Biochemist: The target is the HTH-type transcriptional repressor YtrA from Verrucomicrobia bacterium ADurb.Bin122.

Target sequence: MPPLLSIDLHNGVPAYRQIMDQIKLQIATGLLPAGAELPSTRTLSAELALNPMTVSKAYGLLERDGILERRRGQTLTVRAVSDSEAQTGRTEPLRQHLAAAAALARQLDIPPAEALRIFKAALHEKPSA

Starting binder sequence: MFRIIRFEPDGVLYEANGERYFAVDNEASQLEFARRASAAVSSDAEYDRFMLALFEHFDRLNQ

Structure prediction before any mutation:
Amino acid sequence: MPPLLSIDLHNGVPAYRQIMDQIKLQIATGLLPAGAELPSTRTLSAELALNPMTVSKAYGLLERDGILERRRGQTLTVRAVSDSEAQTGRTEPLRQHLAAAAALARQLDIPPAEALRIFKAALHEKPSA
Amino acid sequence: MFRIIRFEPDGVLYEANGERYFAVDNEASQLEFARRASAAVSSDAEYDRFMLALFEHFDRLNQ
Repeated sequence: MPPLLSIDLHNGVPAYRQIMDQIKLQIATGLLPAGAELPSTRTLSAELALNPMTVSKAYGLLERDGILERRRGQTLTVRAVSDSEAQTGRTEPLRQHLAAAAALARQLDIPPAEALRIFKAALHEKPSA
Repeated sequence: MFRIIRFEPDGVLYEANGERYFAVDNEASQLEFARRASAAVSSDAEYDRFMLALFEHFDRLNQ
């Protein structure tokens, strides 16, 4: 079953980046485990109604970053990672969101100590499952 | 039959079903490349390899 992707062509984020980010998140959450096969460029581009070059770009960049790998027969699969790489991959989506939040805090002139306090409070407001 | 004959500074010379074509760095040309590759290449893995090669060539030219 191919990963469920939701592409918004009007949000200012290039489609290839959305594909990459959603695949990375599904890997981080375990929806796409190590060794899982990705749909072909042909299949995914047809499903998303996107230029095949857009999907090829996303896949090529994920392979270059070591997130996907080609196996015998040249199918793209999720690469198994070391424990240290797994910890980095688990936190990378959070780091990306925090980078955006930090930019906003700077624009609002929120001091770093205040920003840290806000984030700490946010963590305690949502019970973990 | 589908194959890439050679990479040029301004495009990619390729052959599909005995005819030669030249892909340039625009959407219409790349869609034709994809269409001809899809018609001639039954293996999804080979199709993806050709599409990746096209991406990498034009990505390199835009560096």

Structural biologist: All structures and binding effects here are computed predictions that only experiments could confirm.

Biochemist: What does E27F+L52E do to the starting binder?

Structural biologist: It is expected to reduce affinity, so the starting design stays. Binder Glu27 originally grazes target Asn51, and binder Leu52 grazes a patch including target Glu63. A glutamate there might repel Glu63, but the variant has no reliable docking, and neither substitution is isolated.

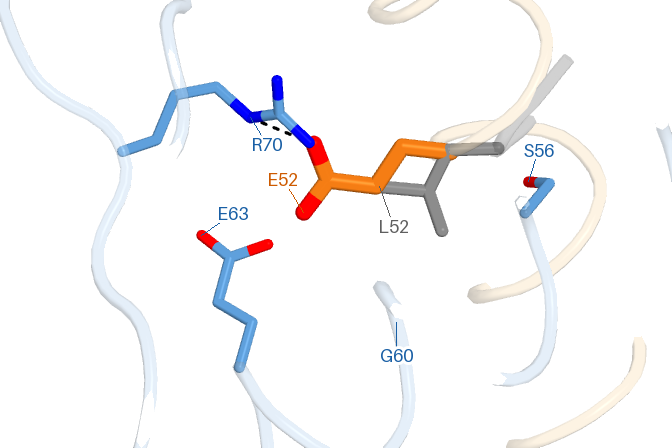
L52E, with the old side chain gray, the new one orange, and target Ser56, Gly60, Glu63 and Arg70 blue. In every panel, a dashed line is a polar contact in that particular model; the description keeps to bonds found in a majority of the models.

Biochemist: And Y47F?

Structural biologist: Predicted affinity is about unchanged, and the substitution is not kept. Both rings lie against target Arg42, and phenylalanine also meets target Pro52. The tyrosine hydroxyl therefore seems to contribute little.

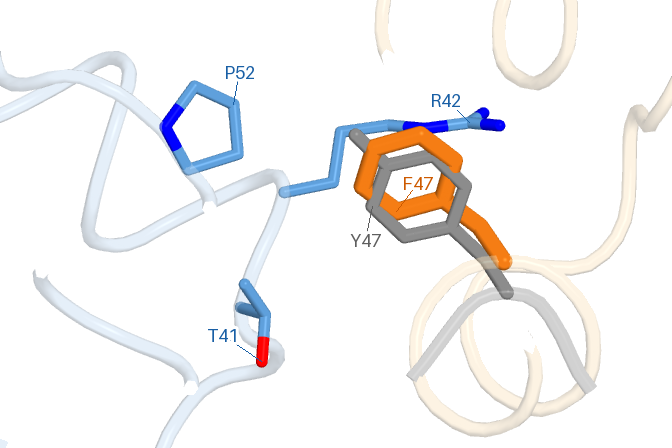
Y47F beside target Thr41, Arg42 and Pro52.

Biochemist: How about M51L?

Structural biologist: That is expected to enhance affinity, giving the best design so far. Leucine keeps methionine's packing against target Pro52 and Met53, though a backbone hydrogen bond to target Ser56 disappears. The less flexible leucine may fit this hydrophobic patch at a smaller entropic cost.

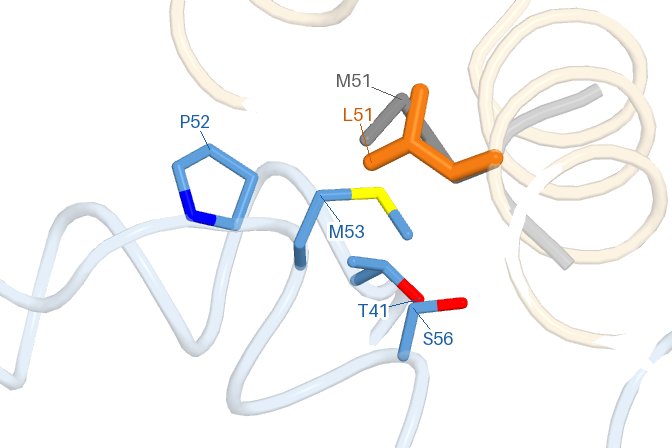
M51L with target Thr41, Pro52, Met53 and Ser56.

Biochemist: What happens with A34M on that background?

Structural biologist: It is expected to hurt badly and is dropped. Ala34, in the binder's first helix, rests on target Pro52. With methionine, no dependable complex emerges, suggesting too little room for a long side chain.

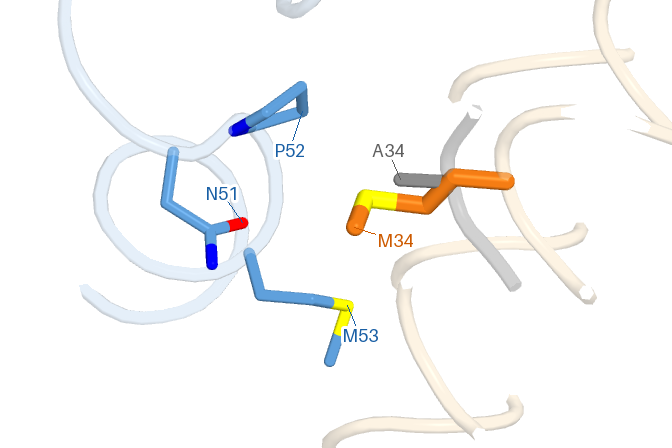
A34M near target Asn51, Pro52 and Met53.

Biochemist: And P9D+L51M+L52R?

Structural biologist: Together they are expected to reduce affinity, so the set is dropped. Binder position 9 has no steady target contact either way. Binder Met51 regains the backbone bond to target Ser56, while binder Arg52 forms a salt bridge with target Glu63 but approaches the target's positive Arg70. Binder Ser38 also loses its hydrogen bond to target Arg42. Undoing M51L may contribute to the decline.

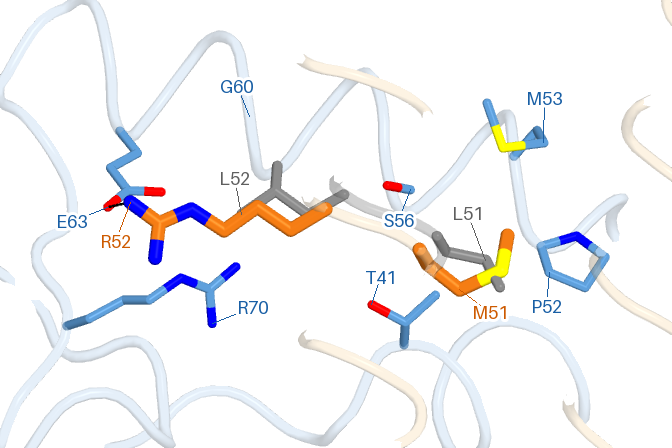
L51M and L52R with target Pro52, Met53, Ser56, Glu63 and Arg70.

Biochemist: What about D44P+A45S?

Structural biologist: The pair is expected to reduce affinity sharply and is discarded. Beforehand, binder Asp44 hydrogen-bonds to target Ser40 and pairs with the charge of target Arg42, while binder Ala45 brushes target Gly73. Proline can supply neither polar interaction, a plausible reason the variant cannot be placed confidently.

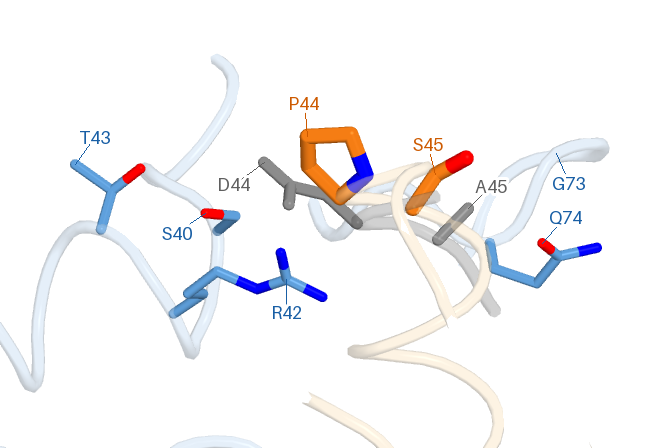
D44P+A45S beside target Ser40, Arg42 and Gly73.

Biochemist: How does A34G+F55V fare?

Structural biologist: It is expected to hurt and is not retained. Glycine gives up alanine's contact with target Pro52. Binder Phe55 covers target Lys57, Gly60 and Leu61, whereas valine meets target Met53, Ser56 and Lys57. Either smaller residue could be sacrificing useful packing.

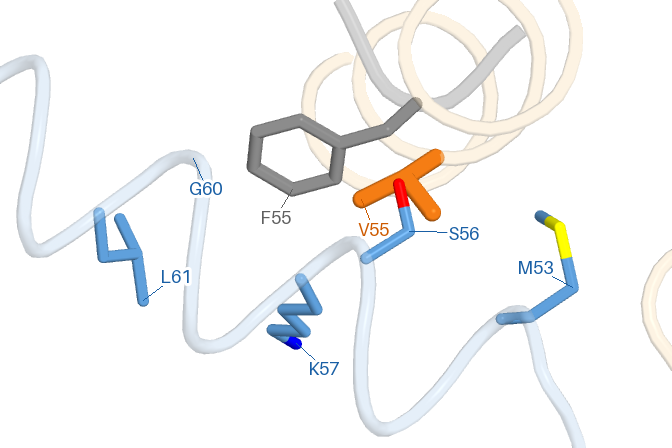
F55V with target Met53, Ser56, Lys57, Gly60 and Leu61.

Biochemist: And Q30Y+Y47W?

Structural biologist: This trial is expected to hurt greatly, so neither stays. Binder Gln30 only skims target Met53, while binder Tyr47 lies against target Arg42. The bulkier replacements may crowd the interface, but their arrangement is too uncertain to tell.

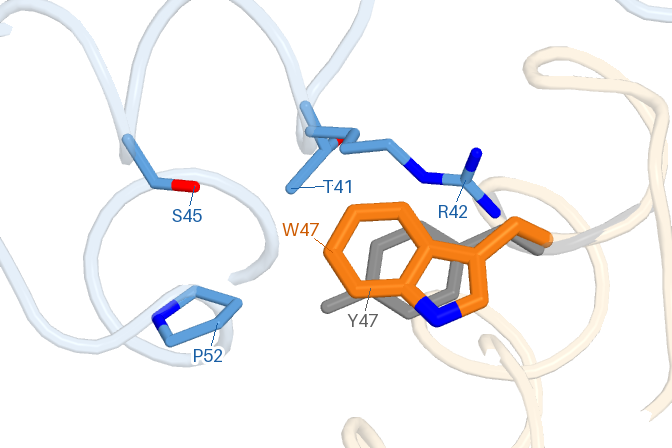
Y47W near target Thr41, Arg42, Ser45 and Pro52.

Biochemist: What does S38Y+S43Y+Y47H do?

Structural biologist: It is expected to reduce affinity steeply and is set aside. All three original binder residues meet target Arg42: Ser38 through a hydrogen bond, Ser43 glancingly and Tyr47 through packing. No convincing docking remains, perhaps because the fit around that arginine is disrupted.

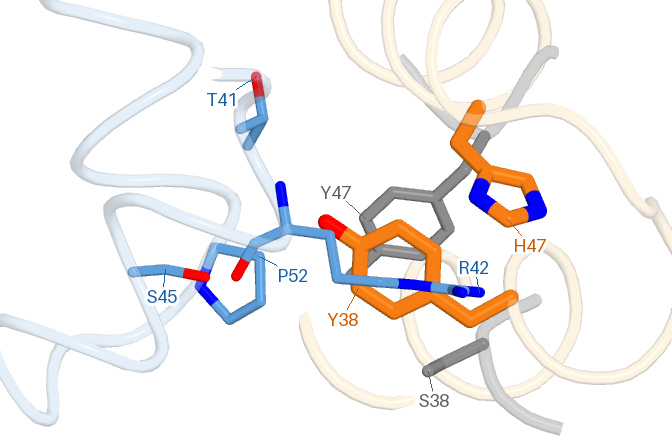
S38Y and Y47H with target Thr41, Arg42, Ser45 and Pro52.

Biochemist: And V41T+Y47F+L51M?

Structural biologist: These are expected to hurt severely, leaving M51L alone as the best design so far. There, binder Val41 makes a backbone hydrogen bond to target Arg42, binder Tyr47 leans on that arginine, and binder Leu51 covers target Pro52 and Met53. The variant's placement is unreliable, so contacts cannot explain the size of the loss.

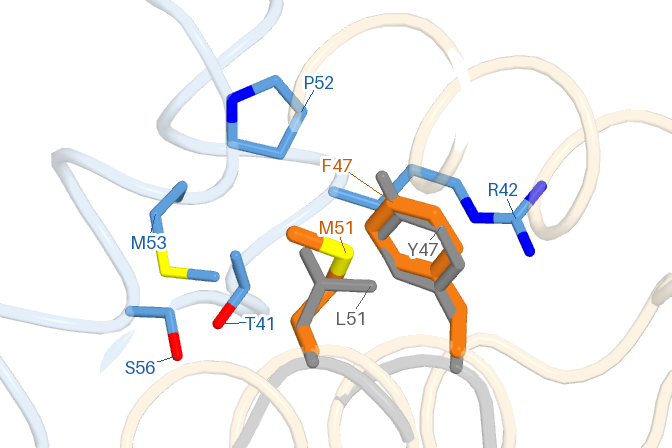
L51M and Y47F beside target Arg42, Pro52, Met53 and Ser56.

Biochemist: What about Q30H+S42A+L52R?

Structural biologist: The combination is expected to enhance affinity, and all three carry forward. Each turns a glancing contact into a closer one. Binder His30 packs against target Met53, and binder Ala42 makes a backbone hydrogen bond to target Arg42. Binder Arg52 gains a backbone bond to target Ser56, packing on target Gly60 and a salt bridge with target Glu63, despite the target's nearby Arg70. No substitution earns sole credit, especially as L52R also appears in an earlier unfavorable set.

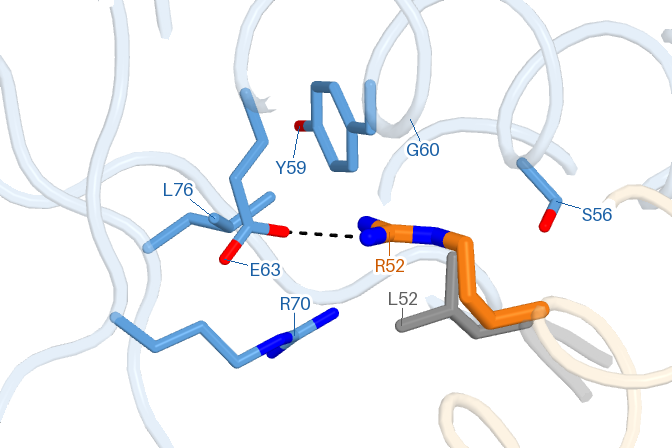
L52R with target Ser56, Gly60, Glu63 and Arg70.

Biochemist: From there, what does A34I+L51M+L54V do?

Structural biologist: It is expected to reduce affinity greatly and is dropped. Binder Ala34, Leu51 and Leu54 together cover target Pro52 and Met53. The variant lacks a credible bound arrangement. Isoleucine may crowd binder position 34, as suspected for methionine, although the other substitutions could contribute.

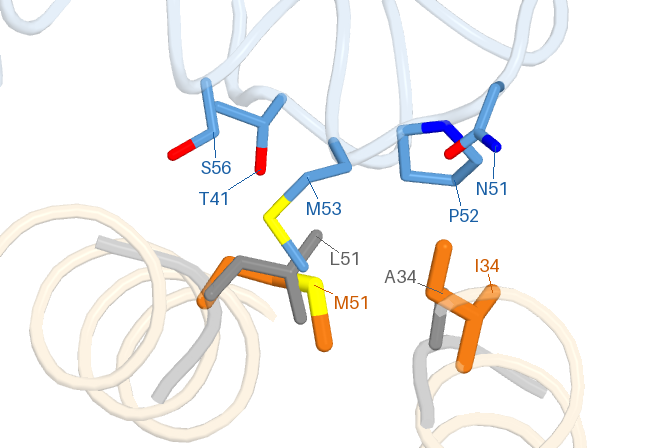
L51M and A34I near target Asn51, Pro52 and Met53.

Biochemist: And R6A+A42P+Y47F?

Structural biologist: That is expected to hurt and is not kept. Binder position 6 makes no lasting target contact, and binder Phe47 preserves tyrosine's packing. Binder Pro42, which has no amide hydrogen and restricts the loop, loses the backbone bond to target Arg42. Binder Arg52 also loses its salt bridge with target Glu63. Either loss could matter.

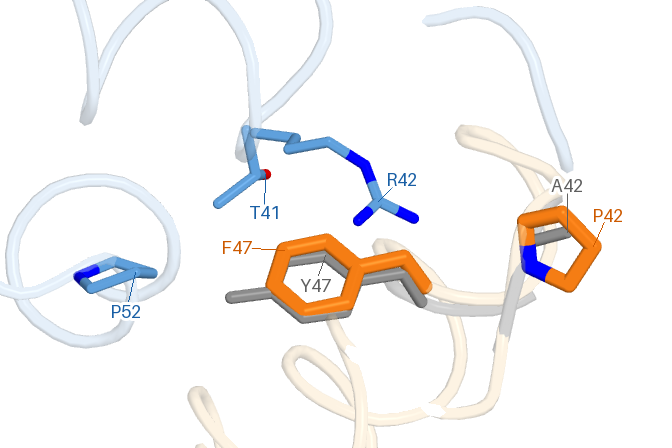
Y47F and A42P beside target Thr41, Arg42 and Pro52.

Biochemist: How about A34N+Y47Q+R52Q?

Structural biologist: They are expected to hurt substantially, so none stays. They replace the binder's small contact with target Pro52, its ring against target Arg42 and its charge facing target Glu63. Polar amides may suit these roles poorly, but there is no trustworthy complex to inspect.

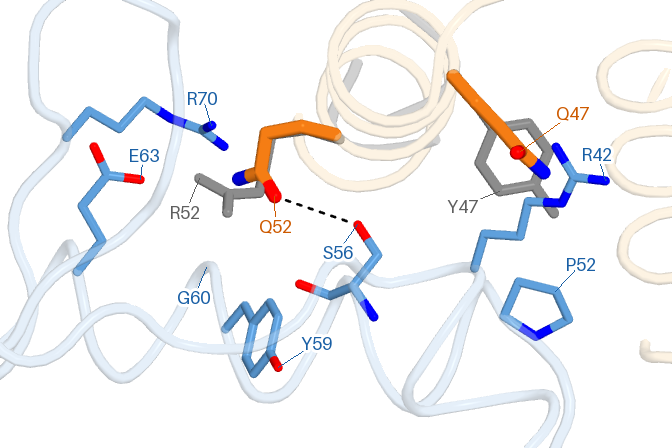
R52Q and Y47Q with target Arg42, Pro52, Glu63 and Arg70.

Biochemist: What happens with H30F+D48T+R52L?

Structural biologist: This set is expected to reduce affinity sharply and is discarded. Beforehand, binder His30 touches target Met53, binder Asp48 hydrogen-bonds to target Thr41's backbone and side chain, and binder Arg52 pairs with target Glu63. The new contacts are unresolved. Since earlier designs accommodate leucine at binder position 52, suspicion leans toward the other two substitutions.

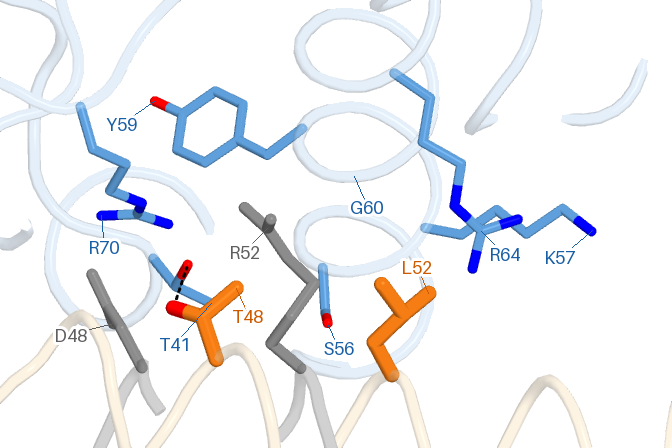
R52L and D48T near target Thr41, Ser56, Gly60 and Arg70.

Biochemist: And P9D+A23V?

Structural biologist: The pair is expected to help and joins the best design so far. Neither position steadily contacts the target, before or after. Elsewhere, backbone hydrogen bonds appear from binder Glu27 to target Asn51 and from binder Leu51 to target Ser56. A subtle adjustment of the fold is possible, but direct contacts do not explain the gain.

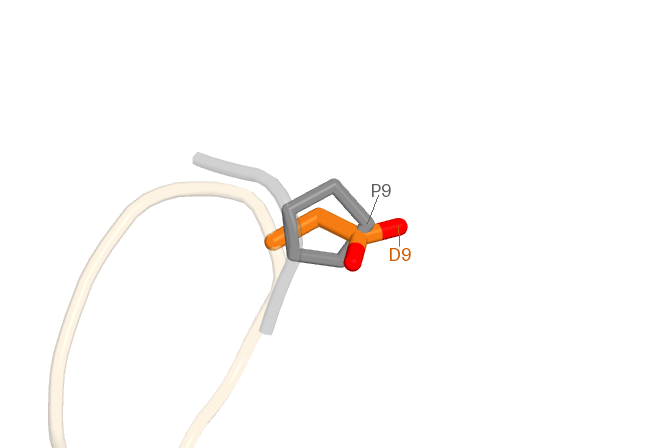
P9D, with no target residue close enough to be drawn.

Biochemist: What does A45L+D48N do?

Structural biologist: It is expected to hurt greatly and is dropped. Leucine, like alanine, rests against target Gln74. Binder Asn48 keeps one hydrogen bond to target Thr41 but loses aspartate's bond to that residue's backbone and its packing on target Ser40 and Thr41. A carboxylate probably accepts those bonds better, although A45L may share responsibility.

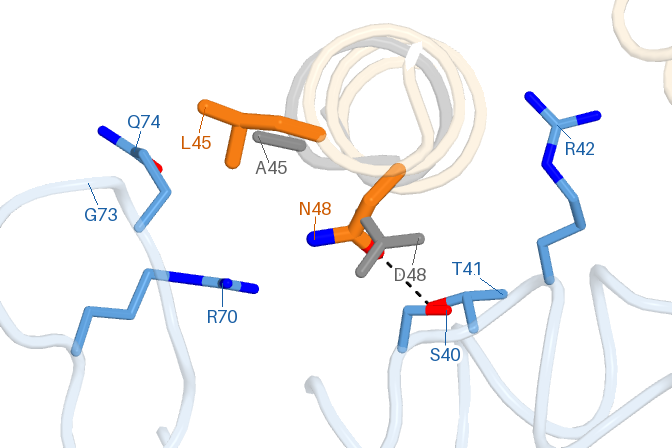
D48N and A45L with target Ser40, Thr41 and Gln74.

Biochemist: Which design is best overall?

Structural biologist: The one carrying P9D+A23V+Q30H+S42A+M51L+L52R, which together are expected to enhance affinity greatly over the start.

Final binder sequence: MFRIIRFEDDGVLYEANGERYFVVDNEASHLEFARRASAAVASDAEYDRFLRALFEHFDRLNQ

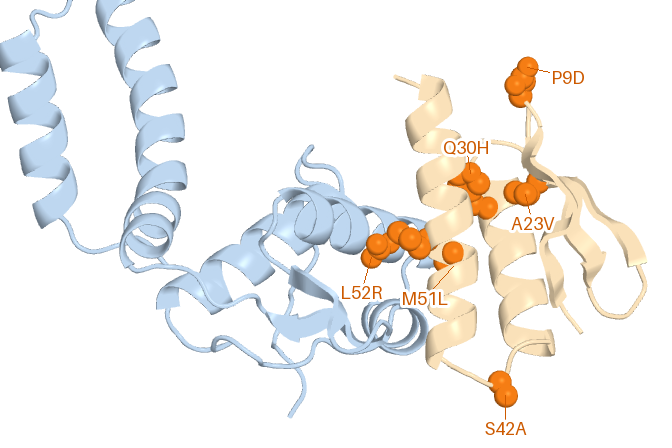
The final complex, with the target pale blue, the binder pale orange and side chains that differ from the start as orange spheres.

Biochemist: So what does this target want from a binder?

Structural biologist: The predictions favor surrounding target Arg42 with the binder's acidic Asp44, a hydrogen bond from Ser38, backbone bonds from loop residues 41 to 43, and tyrosine or phenylalanine at 47. Next door, target Thr41 appears best served by the carboxylate of binder Asp48.

Target Pro52 and Met53 favor snug nonpolar packing, which the binder supplies with a small Ala34, leucine rather than methionine at 51, and Leu54. Further along, the favored design lays binder Phe55 across target Lys57, Gly60 and Leu61, and pairs binder Arg52 and Asp59 with target Glu63 and Arg64, respectively.

In the binder, the predictions argue against bulk at 34 and, more tentatively because those substitutions come in combinations, against proline at 42, replacing either aspartate at 44 or 48, shrinking Phe55, or putting tryptophan, histidine or glutamine at 47.